# Minibinder swaps against a putative ParE

A lone glutamate stands out from a helix of the target, the only acidic side chain in a site that also takes in leucines, glutamines and a short strand bearing a phenylalanine. The target is the putative plasmid stabilization protein ParE from Gammaproteobacteria, and the binder is a helical miniprotein of 77 residues. Every structure and every statement about binding here is computed rather than measured.

Target sequence: MAAAKAKFTLSARADLAEIKCYSLEQWGPLQAKSYLHTIKQATELLAEQPRLGKARPDIKINAYSFPVKSHVIYYLAYPEYITVFAVLGESMLPKPHLETRLTN

Starting binder: NDDDEFTEESERRLERFKRRAKIIANISPDNLEDIREALERLVELMATNSVLRRFMKKEARKILEEAKREAAERRAQ

The two are predicted to dock like this:
């Protein structure tokens, strides 16, 4: 079948923008670009193999999580795509940050 | 036995597996247990027969051993 796609919610895009800003401040543009490229590479892998992540039925029946560097990607798996709804630091508690993102 | 032959389709699937497995090792370099678990899951998701599963497991072990060596090199520096 054709390659699956990764879609991003507005909240997930905001998460990535915050990671970019923090990375630029801490390490400069070269390392910030490398870090974001690593996250993007991970999202593309997960779009191809959505069940590669850890199932998170505590969040939602089709939700998964996958660690990348010092962050965790949270996404919903659908038959032909995934929707990334959060990219949080690995020390952050997931439930308080995720409840409003999935109420649509 | 004859149903488990290594076809041209099997070869293409193994190459996709290798590409994905290398990505896994690169995105979680500091946690070998996470790499191992993800590689095992990838084998379960992609293997369509016992022959292909065996080749994929062999490649996964290779990649994990490389990751172990690279982690050890970083600590030695």

At the start, the binder's first helix lies along the target's helix and reaches the strand at F66, P67 and V68, while its second helix covers target R51 and L52. Each design is built on the best one so far, the template, and compared with it.

## Design 1: I27A

Binder I27, in helix 1, packs against target A42, F66 and V68, and its backbone hydrogen-bonds to that of target K69. I27A makes predicted binding stronger and becomes the template.

Alanine keeps the V68 contact and the backbone bond but gives up A42 and F66. Since less contact fares better, the branched isoleucine may be too bulky where the two backbones come so close.

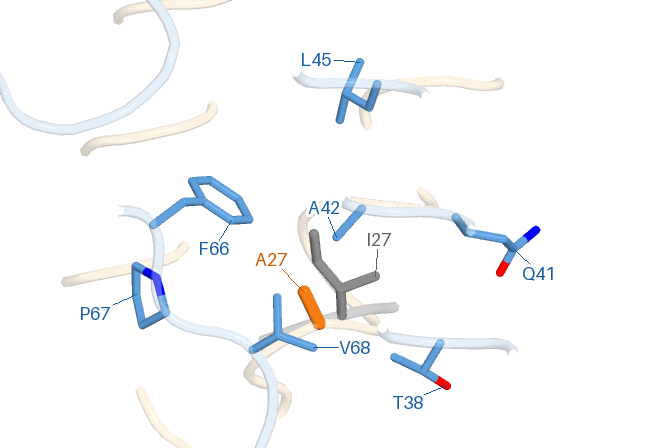
I27A near target A42, F66 and V68, with the old side chain in gray, the new one in orange and target residues in blue. Here and below, any dashes link polar atoms that lie close in one sampled model; the description keeps to bonds found in a majority of the models.

## Design 2: N26M

Binder N26, in helix 1, only grazes target T38 and K69. N26M is evaluated for its effect on binding, and the computed call is neutral, so the template stays.

Methionine brushes the same residues and target Q41 without settling against any. A longer nonpolar chain seems to gain little among these polar neighbors.

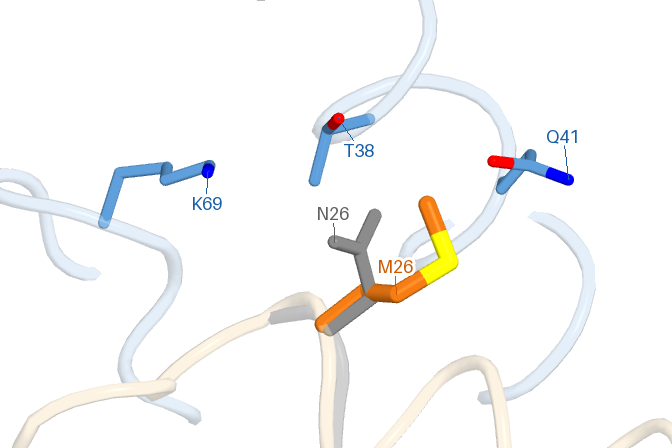
N26M with target T38, Q41 and K69.

## Design 3: I23D+L45K

Binder I23, in helix 1, rests on target Q41 and L45. The binder's own L45, in helix 2, lies against target Q49, R51 and L52. The prediction places I23D+L45K far below the template, and the pair is dropped.

No reliable bound arrangement emerges. Both swaps put a charge where a nonpolar side chain was packed, which probably costs favorable contact with water, and the lysine could also repel target R51. Their separate effects are unknown.

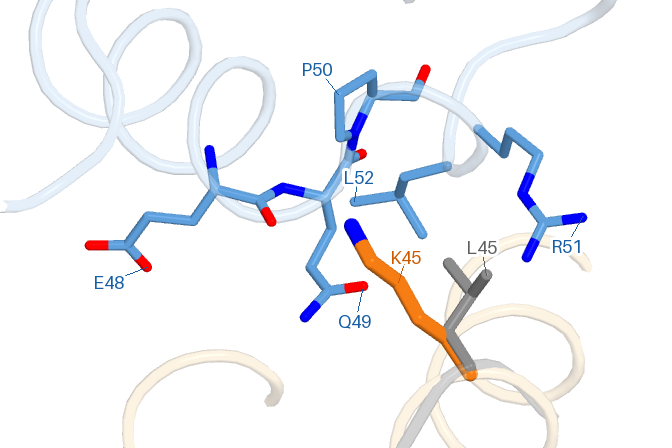
L45K, with the variant laid onto the earlier design's pose, beside target Q49, R51 and L52.

## Design 4: R20H+N26K

Binder R20, in helix 1, lies on target L45 and E48 and forms a salt bridge with E48, the site's glutamate. Binder N26 still skims target T38 and K69. In the R20H+N26K variant, the binder's modelled hold on the target is stronger, and both swaps enter the template.

H20 stays on target L45 and hydrogen-bonds to E48, while K26 lies against T38 and hydrogen-bonds to Q41. Binder R41 gains a bond to the target R51 backbone. Binder S28 loses its bond to the target P67 backbone, and binder L45 leaves target Q49. Lysine offers a hydrogen-bond donor that methionine lacked, which may help, but neither swap can be credited alone.

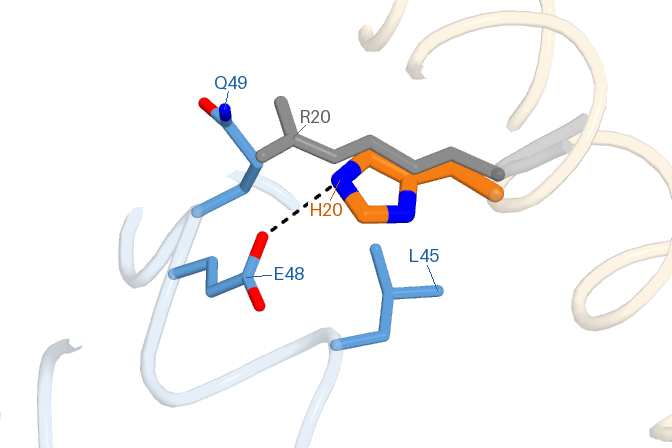
R20H with target L45, E48 and Q49.

## Design 5: H20I+L42W

Binder H20 contacts target L45 and E48, while binder L42, in helix 2, sits just within reach of target Q49 and L52. H20I+L42W makes predicted binding far weaker and is discarded.

The variant cannot be placed on the target with confidence. Isoleucine has no side-chain donor for E48, and tryptophan may be too large for the space at position 42. Either could be responsible.

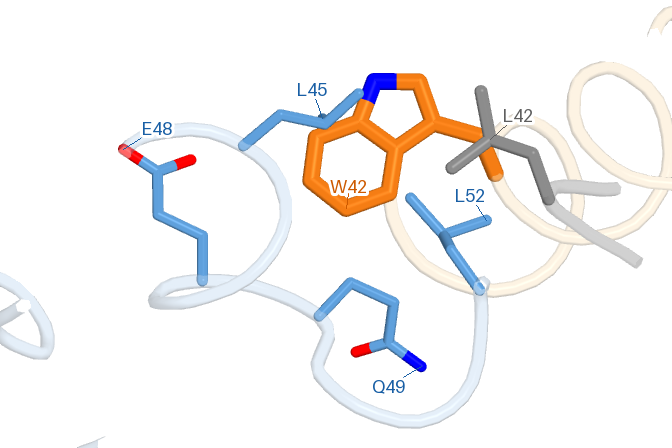
L42W with target L45, E48, Q49 and L52.

## Design 6: P29G+A38L

Binder P29, in the loop after helix 1, lightly touches target K69, and binder A38, in helix 2, just reaches target L52. Evaluated for its effect on binding, P29G+A38L receives a favorable prediction and becomes the template.

L38 packs against both target L52 and F66. G29 has no lasting target contact, but binder K26 gains a backbone hydrogen bond to target K69. Leucine plausibly fills a hydrophobic gap that alanine left open, and glycine may let the end of the helix adjust.

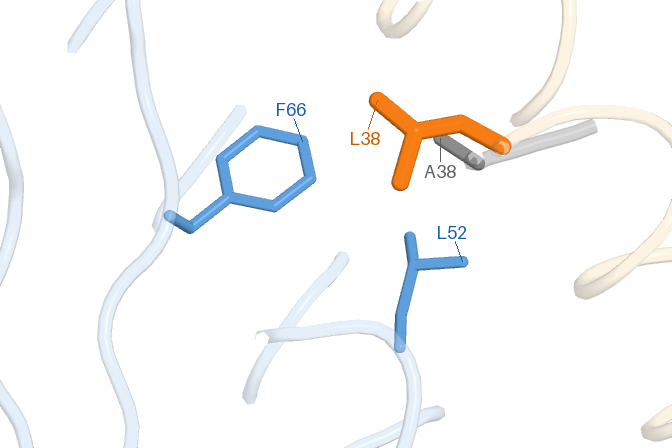
A38L with target L52 and F66.

## Design 7: R16K+L42F

Binder R16, in helix 1, makes only glancing contact with target E48, as binder L42 does with target Q49 and L52. The computed comparison puts R16K+L42F far below the template, which is retained.

K16 forms a salt bridge with E48, and F42 packs against target L45, Q49 and L52. However, binder H20 loses its bond to E48 and binder I23 comes off target L45. The ring may wedge helix 1 out of position. That would fit design 5, although both aromatic residues arrive with a second swap.

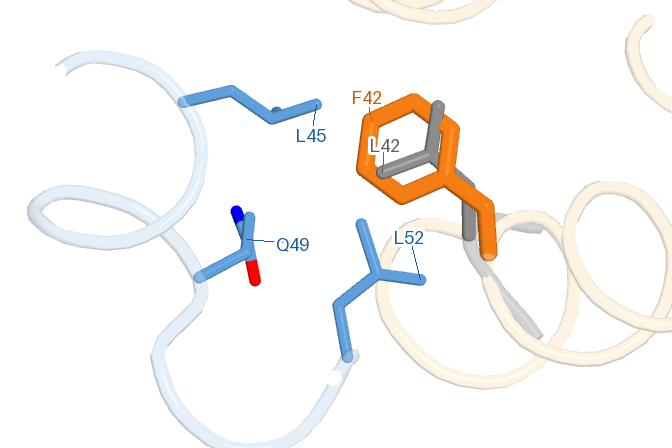
L42F with target L45, Q49 and L52.

## Design 8: A27Y

Binder A27 sits against target V68 and shares a backbone hydrogen bond with target K69. In the A27Y variant, the binder's expected hold on the target is far weaker, so alanine stays.

The prediction finds no dependable placement. Alanine now outperforms both isoleucine and tyrosine here, suggesting a tight space in which a large ring keeps the backbones apart.

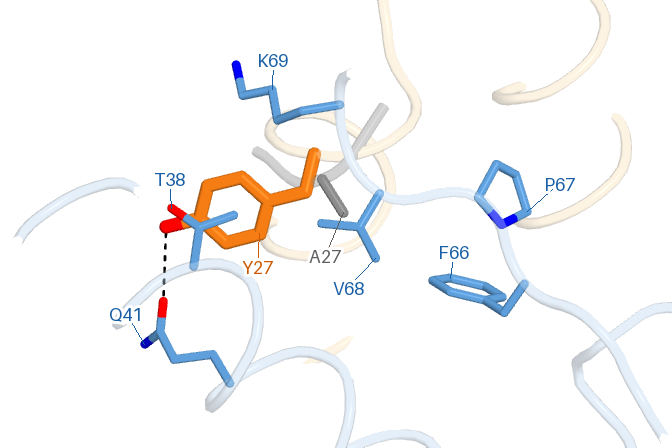
A27Y with target residues including F66, P67, V68 and K69.

## Design 9: R16N+I23V

Binder R16 grazes target E48, and binder I23 covers target Q41 and L45. R16N+I23V makes no appreciable difference to predicted binding and is not carried forward.

N16 hydrogen-bonds to E48. V23 keeps target Q41 but trades L45 for A42. Binder R19 gains a salt bridge with E48, and binder L42 settles on target Q49. These gains may offset the shorter reach of valine, or both swaps may simply be tolerated.

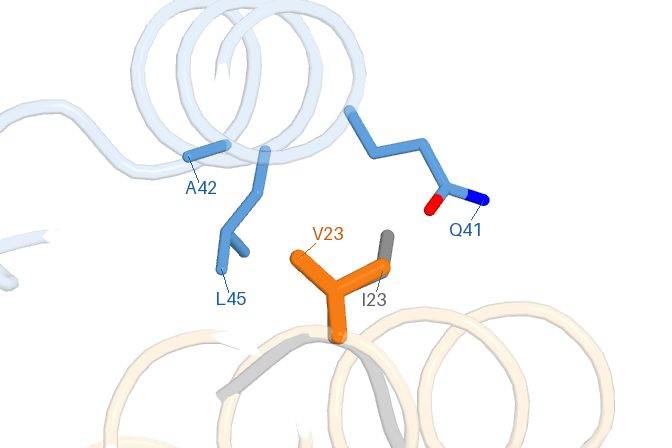
I23V with target Q41, A42 and L45.

## Design 10: L38K

Binder L38 spans target L52 and F66. L38K is evaluated for its effect on binding, and the computed call is strongly unfavorable. Leucine stays.

Lysine keeps F66, lies against target P67 and hydrogen-bonds to its backbone, but loses L52. The new bond probably cannot repay the lost packing and the cost of a charge beside a hydrophobic patch.

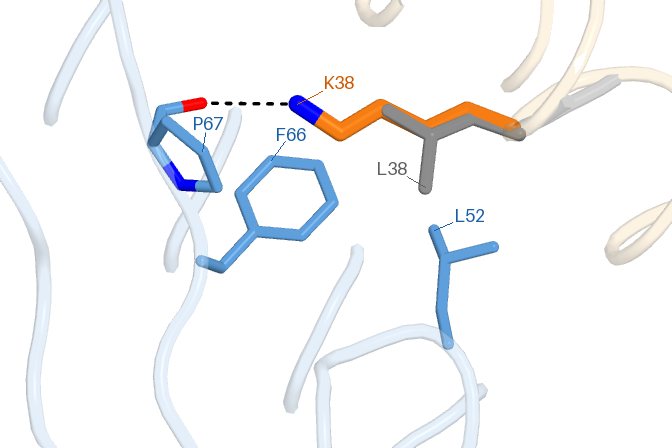
L38K with target L52, F66 and P67.

## Design 11: A25V+S28Q

Binder A25 and S28 lie toward the end of helix 1, and neither has a persistent target contact in the template. The prediction places A25V+S28Q above the template, and both swaps are kept.

Q28 hydrogen-bonds to the target P67 backbone, restoring a link that serine lost in design 4. V25 stays clear of the target, and binder K26 gives up its backbone bond to target K69. Glutamine's longer reach is a plausible source of the gain, though valine could contribute through the binder's fold.

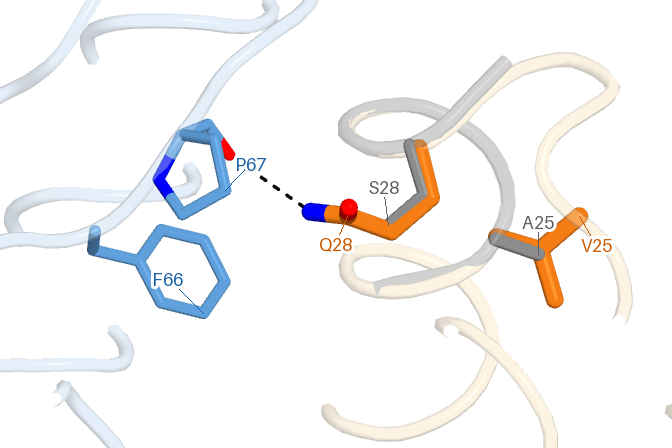
S28Q and A25V with target F66 and P67.

## Design 12: V51A+K57E

Binder V51 and K57, in helix 3, make no regular contact with the target. In the V51A+K57E variant, the binder's modelled hold is essentially unchanged, and the template stands.

Neither replacement engages the target, which probably explains why even a charge reversal passes unnoticed.

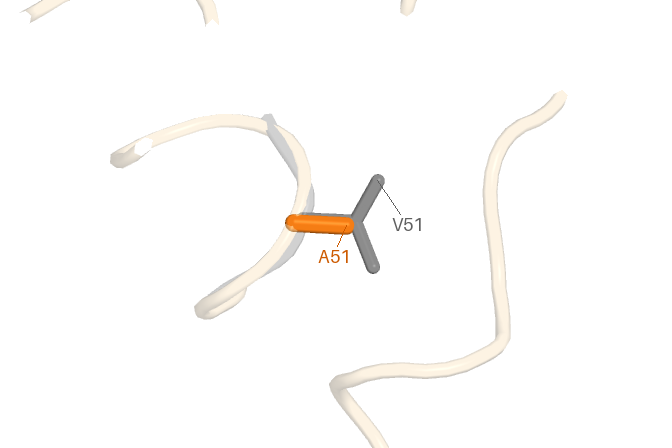
V51A, with no target residue close enough to draw.

## Design 13: N49S+R75A

Binder N49, in a loop, and R75, late in helix 3, both lie off the interface. N49S+R75A leaves predicted binding about the same and is not adopted.

The smaller side chains also make no lasting contact, so the lost arginine charge appears unimportant to the interface.

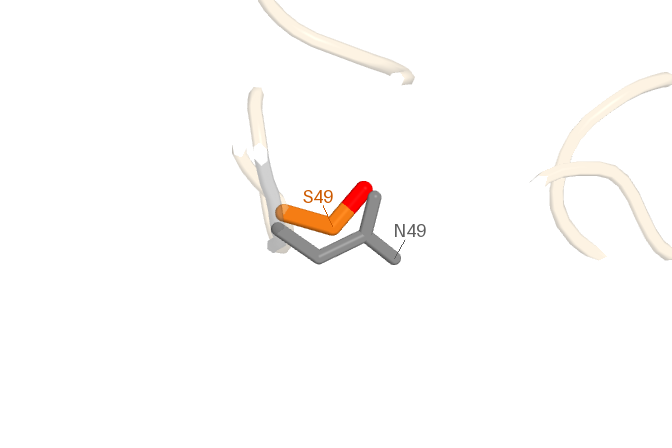
N49S, with no target residue near enough to show.

## Design 14: V51A+L64F

Binder V51 and L64, both in helix 3, have no stable partner on the target. Evaluated for its effect on binding, V51A+L64F is predicted to be neutral, and the template remains.

Neither alanine nor phenylalanine picks up a target contact. Added hydrophobic bulk seems to bring nothing this far from the site.

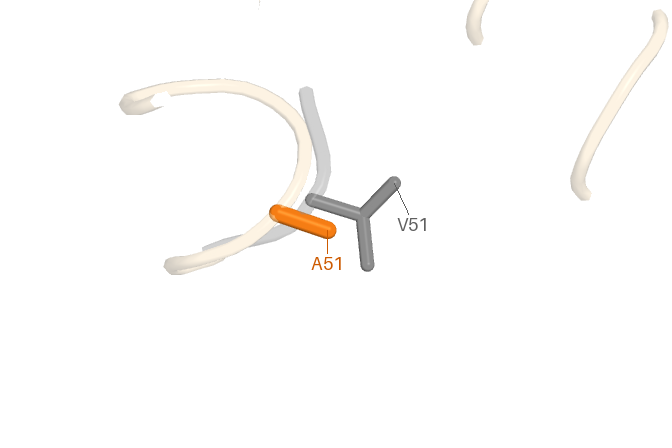
V51A, with no target residue within drawing range.

## Design 15: I23A

Binder I23 packs against target Q41 and L45. The computed comparison places I23A below the template, so isoleucine is retained.

Alanine holds on to Q41 alone, while binder M46 gains contact with target Q49. Valine also lost target L45 in design 9, but it reached A42 and came with other new contacts. Alanine probably leaves too much of this surface uncovered.

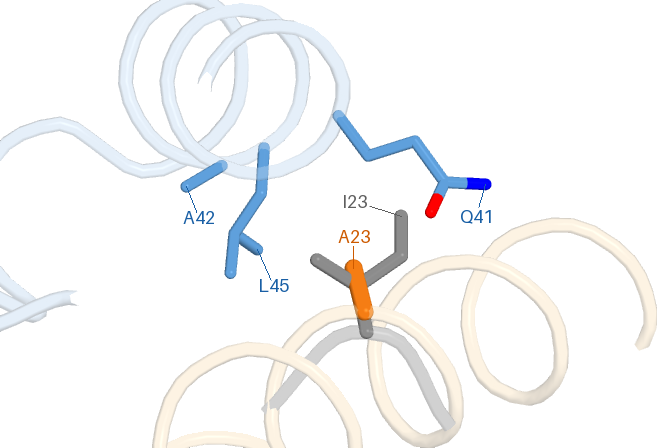
I23A with target Q41, A42 and L45.

## Design 16: S10D

Binder S10, early in helix 1, has no sustained target contact. In the S10D variant, the binder's expected hold is about the same, and the swap is not kept.

Aspartate likewise stays off the target. Binder M46 again packs on target Q49, with no evident benefit.

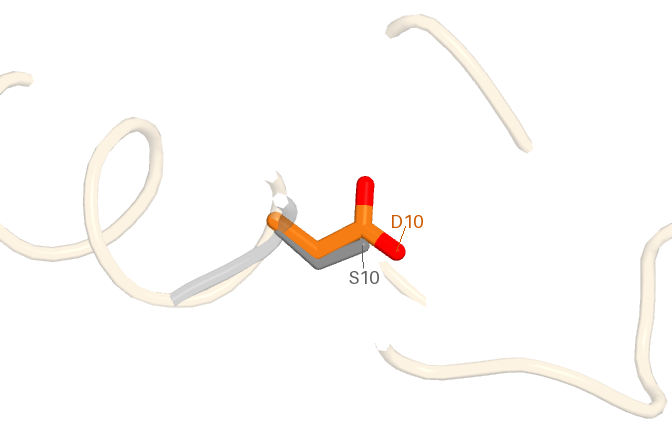
S10D, with no target residue close enough to draw.

## The final design

The best overall is design 11, which carries R20H+A25V+N26K+I27A+S28Q+P29G+A38L. It is predicted to bind far better than the starting binder, and its interface is modelled with confidence.

Final binder: NDDDEFTEESERRLERFKRHAKIIVKAQGDNLEDIRELLERLVELMATNSVLRRFMKKEARKILEEAKREAAERRAQ

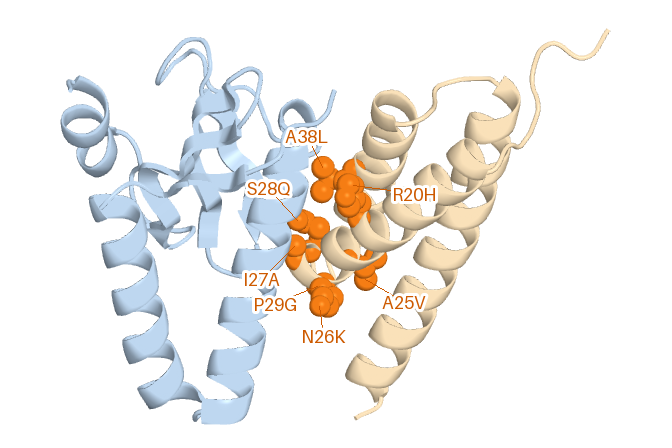
The whole final complex, with the target in pale blue, the binder in pale orange and side chains that differ from the start as orange spheres.

## What this target wants

The predictions favor nonpolar cover for the target's hydrophobic residues. Binder I23 lies over target L45 and Q41, binder L38 spans target L52 and F66, and binder I24, R41 and L45 also pack on L52, with R41 bonding to its backbone. Position 27 does best small, with alanine against target V68 and its backbone paired with target K69.

Around that core, the favored design supplies hydrogen-bond donors. Binder R16 and H20 engage target E48, K26 reaches target Q41, and Q28 bonds to the target P67 backbone. H20, K26 and Q28 each arrived in a pair, so their individual worth is uncertain.

The predictions disfavor bulk at binder position 27, lysine at 38 and alanine at 23. On the evidence of paired swaps, they also argue against charges at 23 and 45, aromatic rings at 42 and isoleucine at 20. Swaps confined to positions away from the interface change little, and a new salt bridge or hydrogen bond is no assurance of better predicted binding when existing packing is lost.